# A two-helix minibinder on a Clp R domain

The target is a Clp R domain-containing protein from the FCB group of bacteria. The surface the binder covers has two parts: a hydrophobic patch of helical phenylalanine and valine side chains, edged by charged residues, and a more polar region where loops offer aromatic rings and exposed backbone.

Target sequence: MSLSEKSKALKGVAVAEARRLGHRYVGTEHLLLAVCLADDTRVRNALLSLDLDPDDLRSQVDAFLISSTKLESNEVIPVSPRALKALDNAALEAEEADAGKAEPEHVLLALMQDGEGVASRVLEVFGIDYASIRTALRGSG

Starting binder sequence: NEKARKKLLEILIKLIQMFQILNIIQADVTDGDKKKDVDKTAKKMKKIISKIKNKTLALKKIVSQ

In silico complex, binder last:
């Protein structure tokens, strides 16, 4: 899997978010929270062009999700098959864009391409789909 | 028809939250028979969510014209 260091860090942040929320899996929703927290310039600019501040988006996604008692720091939290597939698809997005290693914007695109995960469904509530993200990323100057 | 669109949006949000709850349960369930039932329910929920999303988008498009 060809992920940049920044994208590799997203996995760790997503685990921390799942732990914080009391979830015994890392899903696409946790990867989405991680993308928002990364404050990546290309992602931030793309979301702002769609009238979405990443901090506001993160807060709304967080409020959307069901939470419970934080998991213990020593508890191993596996990445779900859907979230693993999203990370694999991020590498494909980067490859198709001749970008080399997958960056956070490729992770965001892969989350939307799935279409059936929690992350894509939540983003669609905010009026965001794959095409709009892809167009916004192309418009970054 | 903004009232209809907002109502569908509220229903969609609740359905997505229920789907997220099913994902939490799927991660916690160890009994194979219960897991199959949860998986089947999640598949049905995905279909309902998609149908309501499509209706909500159609209403948004009519309002924006």
């Amino acid at each position: 899997m060809s992920l940049s260091e920044k994208s590799k860090a997203l996995k760790g942040v997503a685990v921390a978010e799942a732990r914080r929320l009391g979830h015994r899996y890392v899903g696409t929703e946790h990867l989405l929270l991680a993308v928002c927290l990364a404050d990546d310039t290309r992602v931030r600019n793309a979301l702002l062009s769609l009238d979405l501040d990443p901090d506001d988006l993160r807060s709304q996604v967080d409020a959307f999700l069901i939470s419970s008692t934080k998991l213990e720091s020593n508890e191993v939290i596996p990445v779900s098959p859907r979230a693993l597939k999203a990370l694999d698809n991020a590498a494909l997005e980067a490859e198709e864009a001749d970008a080399g290693k997958a960056e956070p914007e490729h992770v965001l695109l892969a989350l939307m391409q799935d279409g059936e995960g929690v992350a894509s469904r939540v983003l669609e509530v905010f009026g965001i789909d794959y095409a709009s993200i892809r167009t916004a990323l192309r418009g970054s100057g | 028809n903004e009232k209809a669109r907002k109502k569908l949006l509220e229903i969609l949000i609740k359905l997505i939250q229920m789907f997220q709850i099913l994902n939490i349960i799927q991660a916690d369930v160890t009994d194979g028979d219960k897991k199959k039932d949860v998986d089947k329910t999640a598949k049905k929920m995905k279909k309902i969510i998609s149908k309501i999303k499509n209706k909500t988008l159609a209403l948004k498009k009519i309002v924006s014209q």

On the target, Phe64, Val118, Val122 and Val125 form the patch, with Arg121 and Glu124 at its edge. The polar region includes Glu29 and the loops carrying His23, Arg24, Tyr25, Leu65 and Ile66. The binder's first helix crosses both parts, while its second runs along the charged edge.

All structures and outcomes here are computed predictions, not experimental measurements. Each trial mutates the current lead, the best binder so far, and is compared with it.

## 1. Q17V/Q20N/S50A

Q17V/Q20N/S50A ranks lower than the starting design and cannot be placed reliably on the target. Originally, binder Gln17 hydrogen-bonds to the backbone of target Phe64, binder Gln20 bonds to target Tyr25, Glu29 and the Ile66 backbone, and binder Ser50 grazes target Arg121. Valine has no polar side chain and asparagine has less reach than glutamine, so lost hydrogen bonds are a plausible cause.

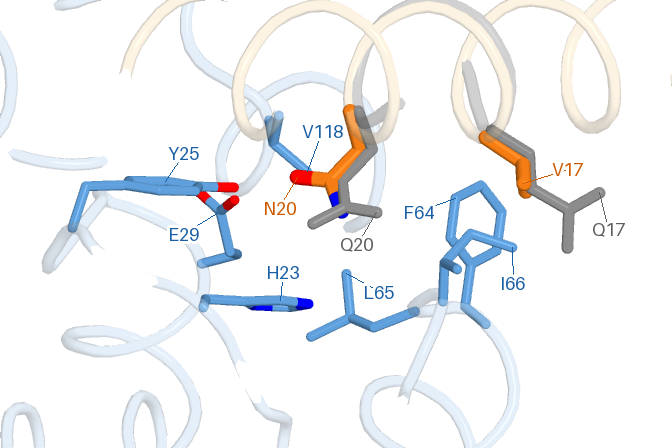
Q20N and Q17V laid onto the earlier pose near target Tyr25, Glu29, Phe64 and Ile66, with old side chains gray, new ones orange and target residues blue. Here and below, any dashes link polar atoms that lie close in one sampled model; the discussion ignores those that don't recur across predictions.

## 2. D37E/K51E

D37E/K51E is a far better predicted binder and becomes the current lead. Neither second-helix position holds a steady target contact before or after. Elsewhere, binder Ile16 shifts from target Phe64 to Val122, binder Ala27 meets target Arg24, and binder Ser50 hydrogen-bonds to target Arg121, while binder Leu12 and Ile13 draw back from target Val125. Glutamate favors helices more than aspartate does, and K51E reverses a charge, so the effect may be indirect. The contacts do not explain its size.

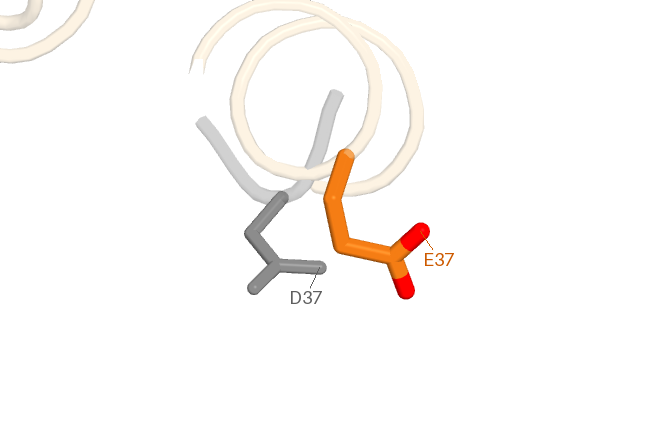
D37E, with the old binder laid onto the new pose and no target residue near enough to draw.

## 3. L12M/N23Y

L12M/N23Y comes out far behind in the prediction, with no dependable placement. In the current lead, binder Leu12 only brushes target Val125, and binder Asn23 rests against target Tyr25. A bulky ring may fit poorly where the small amide sits, although the methionine could also contribute.

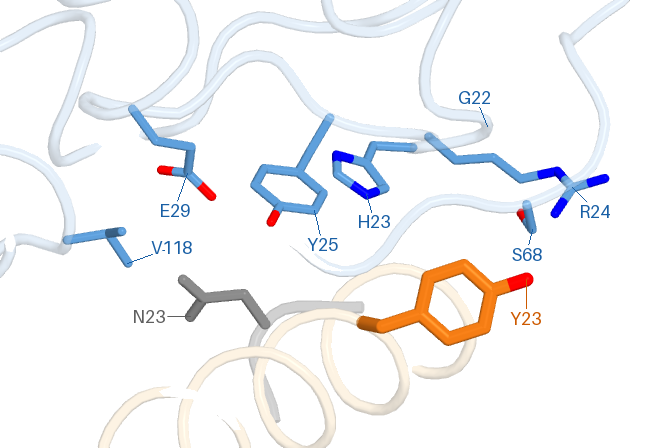
N23Y laid onto the earlier pose, near target His23, Arg24, Tyr25 and Glu29.

## 4. I16F/Q17W

I16F/Q17W is predicted to diminish binding sharply, and its position on the target is uncertain. Binder Ile16 normally nestles against target Arg121 and Val122, while binder Gln17 bonds to the target's Phe64 backbone and touches its Ile66. Adjacent large rings may crowd the middle of the interface.

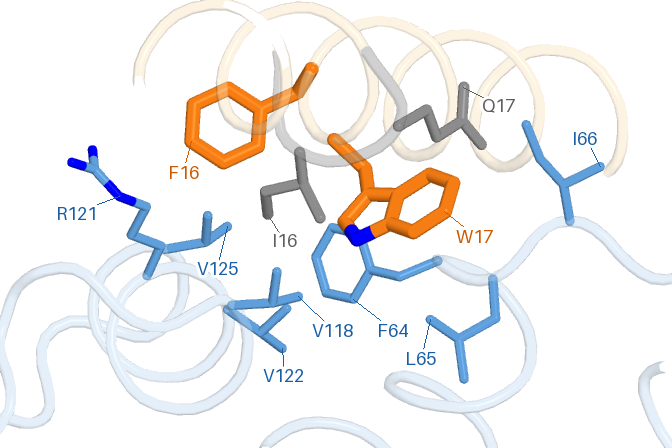
Q17W and I16F beside target Phe64, Ile66, Arg121 and Val122.

## 5. I49T/K60Y

I49T/K60Y is a poorer predicted binder. Binder Ile49 lightly touches target Arg121, whereas threonine finds no lasting partner. Binder Tyr60 just reaches target Val125, which lysine does not. Contacts also shift along the first helix, where binder Phe19 leaves target Val118 and binder Ile24 leaves target Ile66. Threonine, more polar and less suited to a helix, may weaken the binder's own packing.

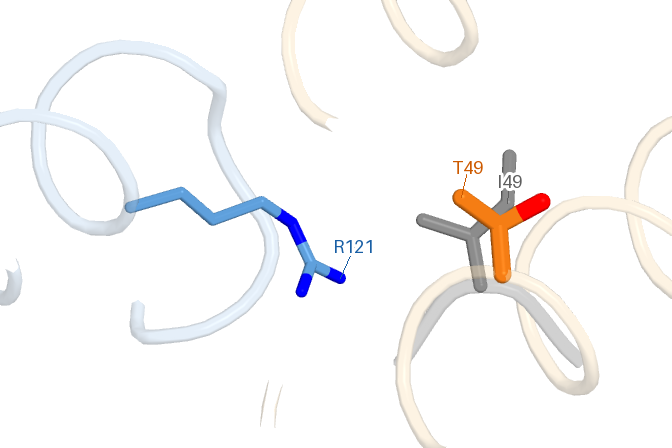
I49T beside target Arg121.

## 6. N23F/A27I

N23F/A27I ranks far lower and yields no trustworthy complex. In the current lead, binder Asn23 and Ala27 both lie against target Tyr25, and the alanine also meets target Arg24. Small side chains probably let the helix approach this loop closely, a reading consistent with trial 3.

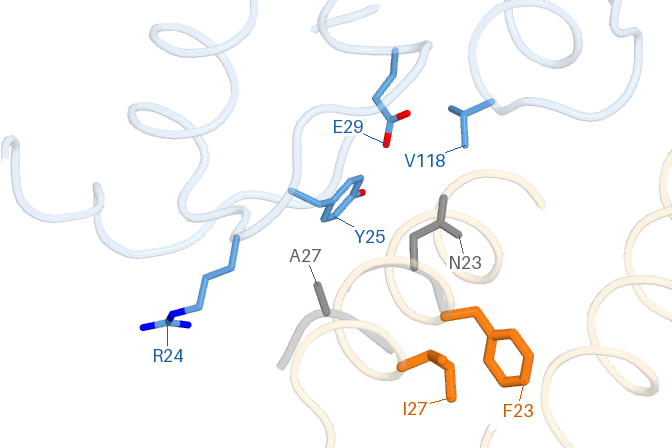
N23F and A27I laid onto the earlier pose, near target Arg24, Tyr25, Glu29 and Val118.

## 7. I13R/F19L/D28W

With I13R/F19L/D28W, the design comes out behind in the prediction. Binder Arg13 keeps isoleucine's contact with target Phe64 and adds a hydrogen bond to the target's Ala63 backbone. Binder Leu19 retains target Arg121 but loses Val118. Binder Trp28 merely skims target Arg24, with which aspartate forms a salt bridge. The lost charge pair and reduced packing may outweigh the gains.

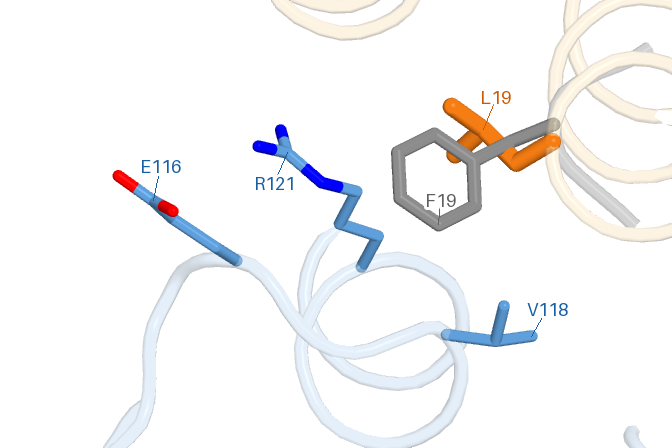
F19L near target Glu116, Val118 and Arg121.

## 8. L9F/D28S/K53E

L9F/D28S/K53E ranks about level with the current lead and is not kept. Where binder Leu9 grazes target Val125, phenylalanine engages target Phe64, Val125 and Phe126. Binder Ser28 gives up the salt bridge to target Arg24. Binder Lys53 pairs with target Glu124 but lies near the like-charged Arg121, and glutamate simply swaps the attraction and the repulsion. Gains and losses may cancel.

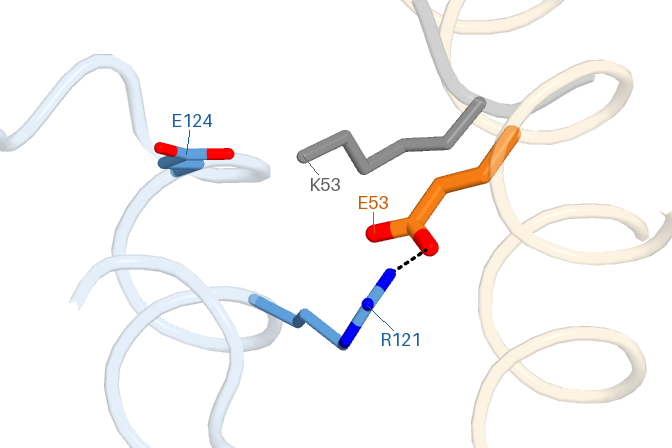
K53E with target Arg121 and Glu124.

## 9. N23Y/I24R/K46Y

N23Y/I24R/K46Y makes a much poorer predicted binder. Binder residue 23 leaves target Tyr25 for Val118 and the Glu116 backbone. Binder Arg24 hydrogen-bonds to target His23 but sacrifices isoleucine's packing against that residue and target Ile66. Binder Tyr46 loses lysine's faint contact with target Arg121. A disrupted fit against the loops seems likely, and an aromatic residue at binder position 23 again accompanies a large drop.

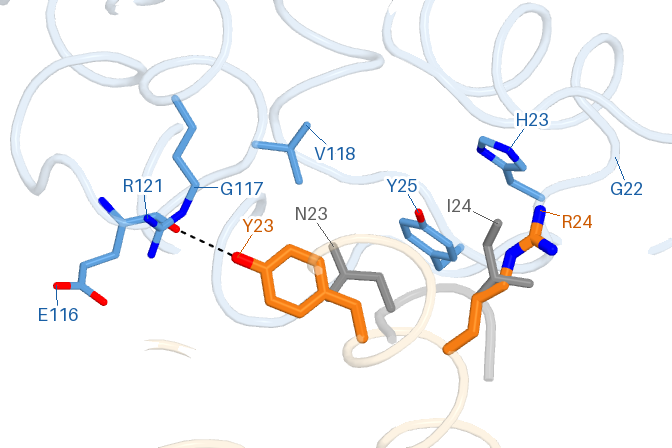
I24R and N23Y near target His23, Tyr25, Glu116 and Val118.

## 10. I24M/K53F

I24M/K53F is predicted to boost binding, and both mutations carry forward. Binder Met24 preserves the contacts with target His23 and Ile66. Binder Phe53 trades the salt bridge to target Glu124 for packing against target Arg121 and Val125. A neutral ring can lie along arginine without lysine's repulsion while also covering valine, which may explain the gain, though neither mutation is tested alone. Binder Leu12 and Ile16 also regain target Val125 and Phe64, respectively.

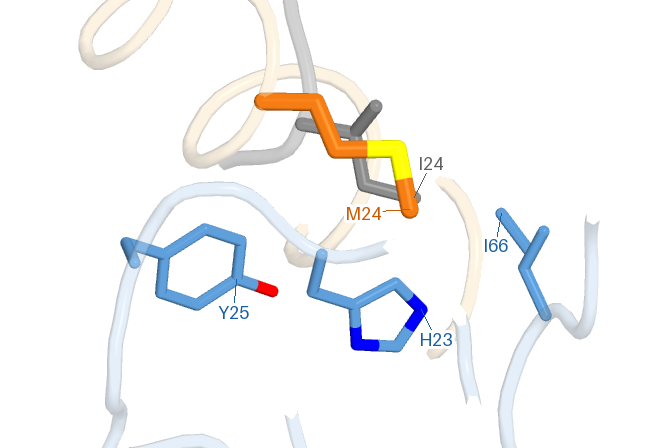
I24M among target His23, Tyr25 and Ile66.

## 11. L12N/F53M/L57V

The prediction puts L12N/F53M/L57V far behind. Binder Asn12 still touches target Val125, but sets a polar amide against a nonpolar surface. Binder Met53 keeps target Arg121 and loses Val125, and the shorter binder Val57 no longer reaches target Glu124. Together these changes probably thin the hydrophobic cover at this end of the interface.

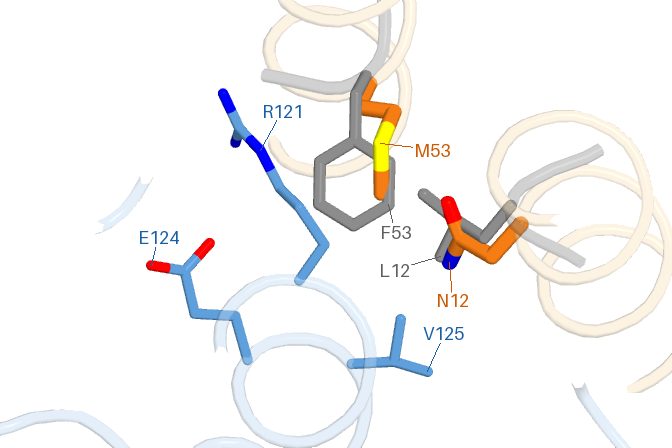
F53M and L12N near target Arg121, Glu124 and Val125.

## 12. Q17Y/F53Y

Q17Y/F53Y leaves predicted binding essentially unchanged, so the current lead stands. Binder Tyr17 lies against target Phe64 and Ile66, replacing glutamine's backbone hydrogen bond with packing. Binder Tyr53 makes the opposite trade, losing target Val125 while bonding to the target's Arg121 backbone. Binder Gln20 also exchanges its bond to target Glu29 for one to the Phe64 backbone. These exchanges appear to balance.

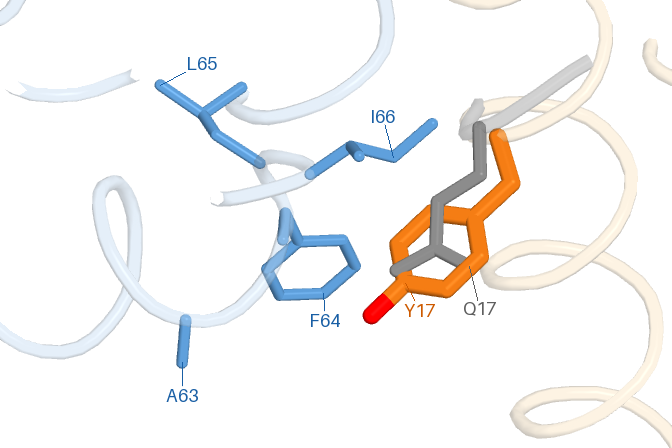
Q17Y beside target Ala63, Phe64, Leu65 and Ile66.

## 13. K7S/K34L/K60Y

K7S/K34L/K60Y ranks higher and becomes the current lead. Binder positions 7 and 34 have no stable target contact in either form. Binder Tyr60 settles onto target Val125, which lysine only brushes, and binder Leu57 joins it there, although some first-helix contacts are lost. Better burial of the valine may help, as may removing positive charge. K60Y also appears in the lower-ranked trial 5, so any benefit seems to depend on the accompanying residues.

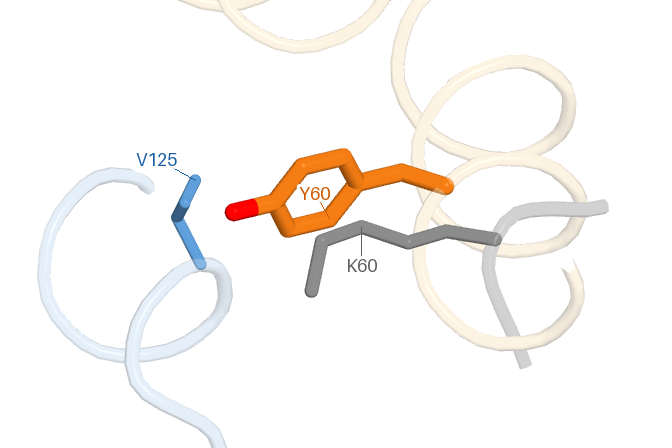
K60Y beside target Val125.

## 14. I16N/F19E/K61R

I16N/F19E/K61R is predicted to diminish binding. Binder Asn16 keeps target Phe64 and Arg121 but exchanges Val122 for Val118. At positions that previously make only glancing contact, binder Glu19 forms a salt bridge with target Arg121 and binder Arg61 bonds to the target's Glu124 backbone. These polar gains may not repay the cost of burying an amide in the hydrophobic patch. Binder Gln17 also loses its bond to target Phe64.

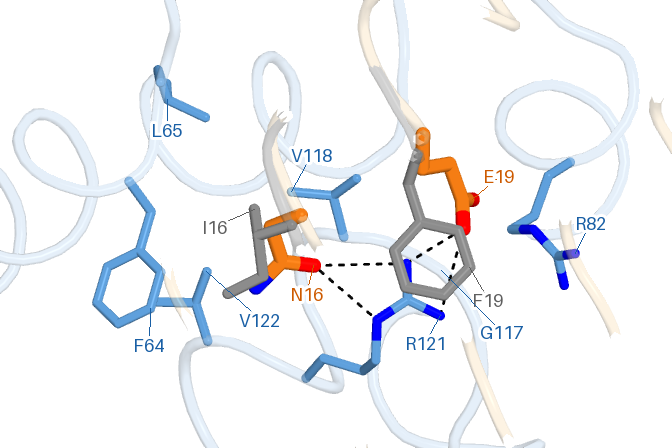
I16N and F19E near target Phe64, Val118, Arg121 and Val122.

## 15. L9M/I16F

L9M/I16F comes out behind in the prediction. Both new side chains keep their predecessors' partners and add target Val125, while binder Leu12 loses that valine and binder Gln17 loses target Leu65. The contacts offer no clear explanation, but the larger ring may displace well-fitted neighbors, echoing trial 4.

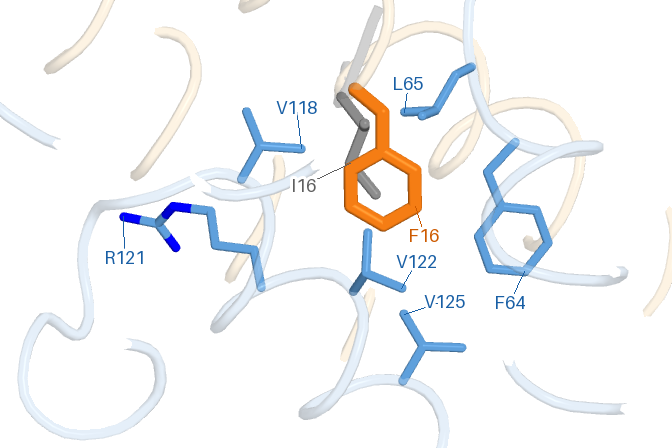
I16F among target Phe64, Arg121, Val122 and Val125.

## 16. I16Y/L57Y

I16Y/L57Y is a far poorer predicted binder, with no reliable bound arrangement. In the current lead, binder Ile16 fits among target Phe64, Arg121 and Val122, and binder Leu57 covers target Glu124 and Val125. Tyrosine brings bulk and a hydroxyl to each site, and either may be hard to accommodate.

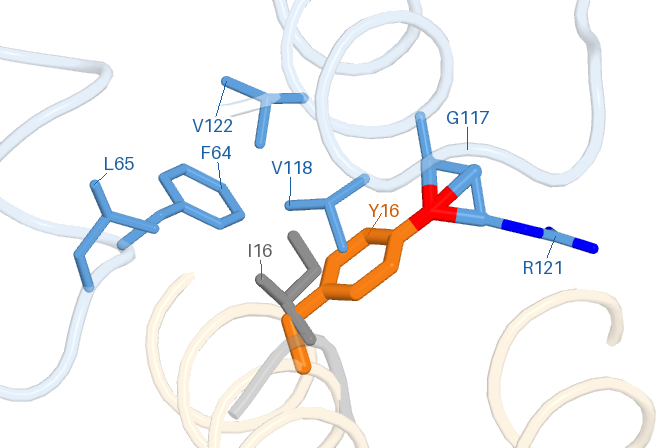
I16Y near target Phe64, Val118, Arg121 and Val122.

## 17. F19Y/Q20R

F19Y/Q20R ranks much lower. Binder Tyr19 firms up phenylalanine's slight contact with target Val118 and bonds to the target's Glu116 backbone. Binder Arg20 turns to target His23, abandoning glutamine's contact with target Leu65 and its hydrogen bonds to target Tyr25, Glu29 and the Ile66 backbone. Losing this network is the likelier cause: glutamine both donates and accepts hydrogen bonds, whereas the longer arginine side chain only donates.

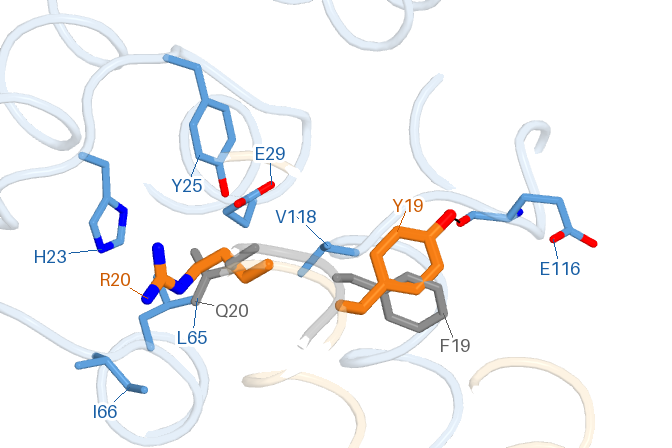
Q20R and F19Y near target His23, Tyr25, Glu29, Ile66 and Glu116.

## The final design and what the target favors

The best design comes from trial 13. It carries K7S/I24M/K34L/D37E/K51E/K53F/K60Y and ranks far higher than the start, with a confidently predicted interface.

Final binder sequence: NEKARKSLLEILIKLIQMFQILNMIQADVTDGDLKKEVDKTAKKMKKIISEIFNKTLALYKIVSQ

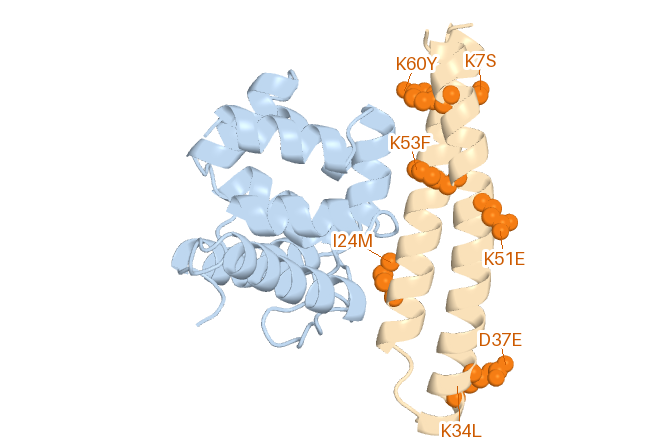
The final complex, with the target pale blue, the binder pale orange and side chains that differ from the start as orange spheres.

Because mutations come in groups, preferences at single positions remain inferences. On the binder's first helix, the predictions favor aliphatic Leu9, Leu12, Ile13 and especially Ile16 over the patch formed by target Phe64, Val122 and Val125. Toward the loops, they favor binder Gln20 for hydrogen bonding, supported by Gln17, where tyrosine also seems tolerated. Small residues suit binder positions 23 and 27, nonpolar ones suit 21 and 24, and binder Asp28 complements target Arg24.

On the second helix, they favor hydrophobic cover from binder Phe53, Leu57 and Tyr60 around target Val125, with binder Ser50 and Asn54 hydrogen-bonding to target Arg121. Binder Glu37 and Glu51 are worth keeping as a pair, although they lie outside the interface.

The predictions disfavor binders with an aromatic or polar residue at position 16, a ring at 23, asparagine or arginine at 20, or less nonpolar surface around target Val125.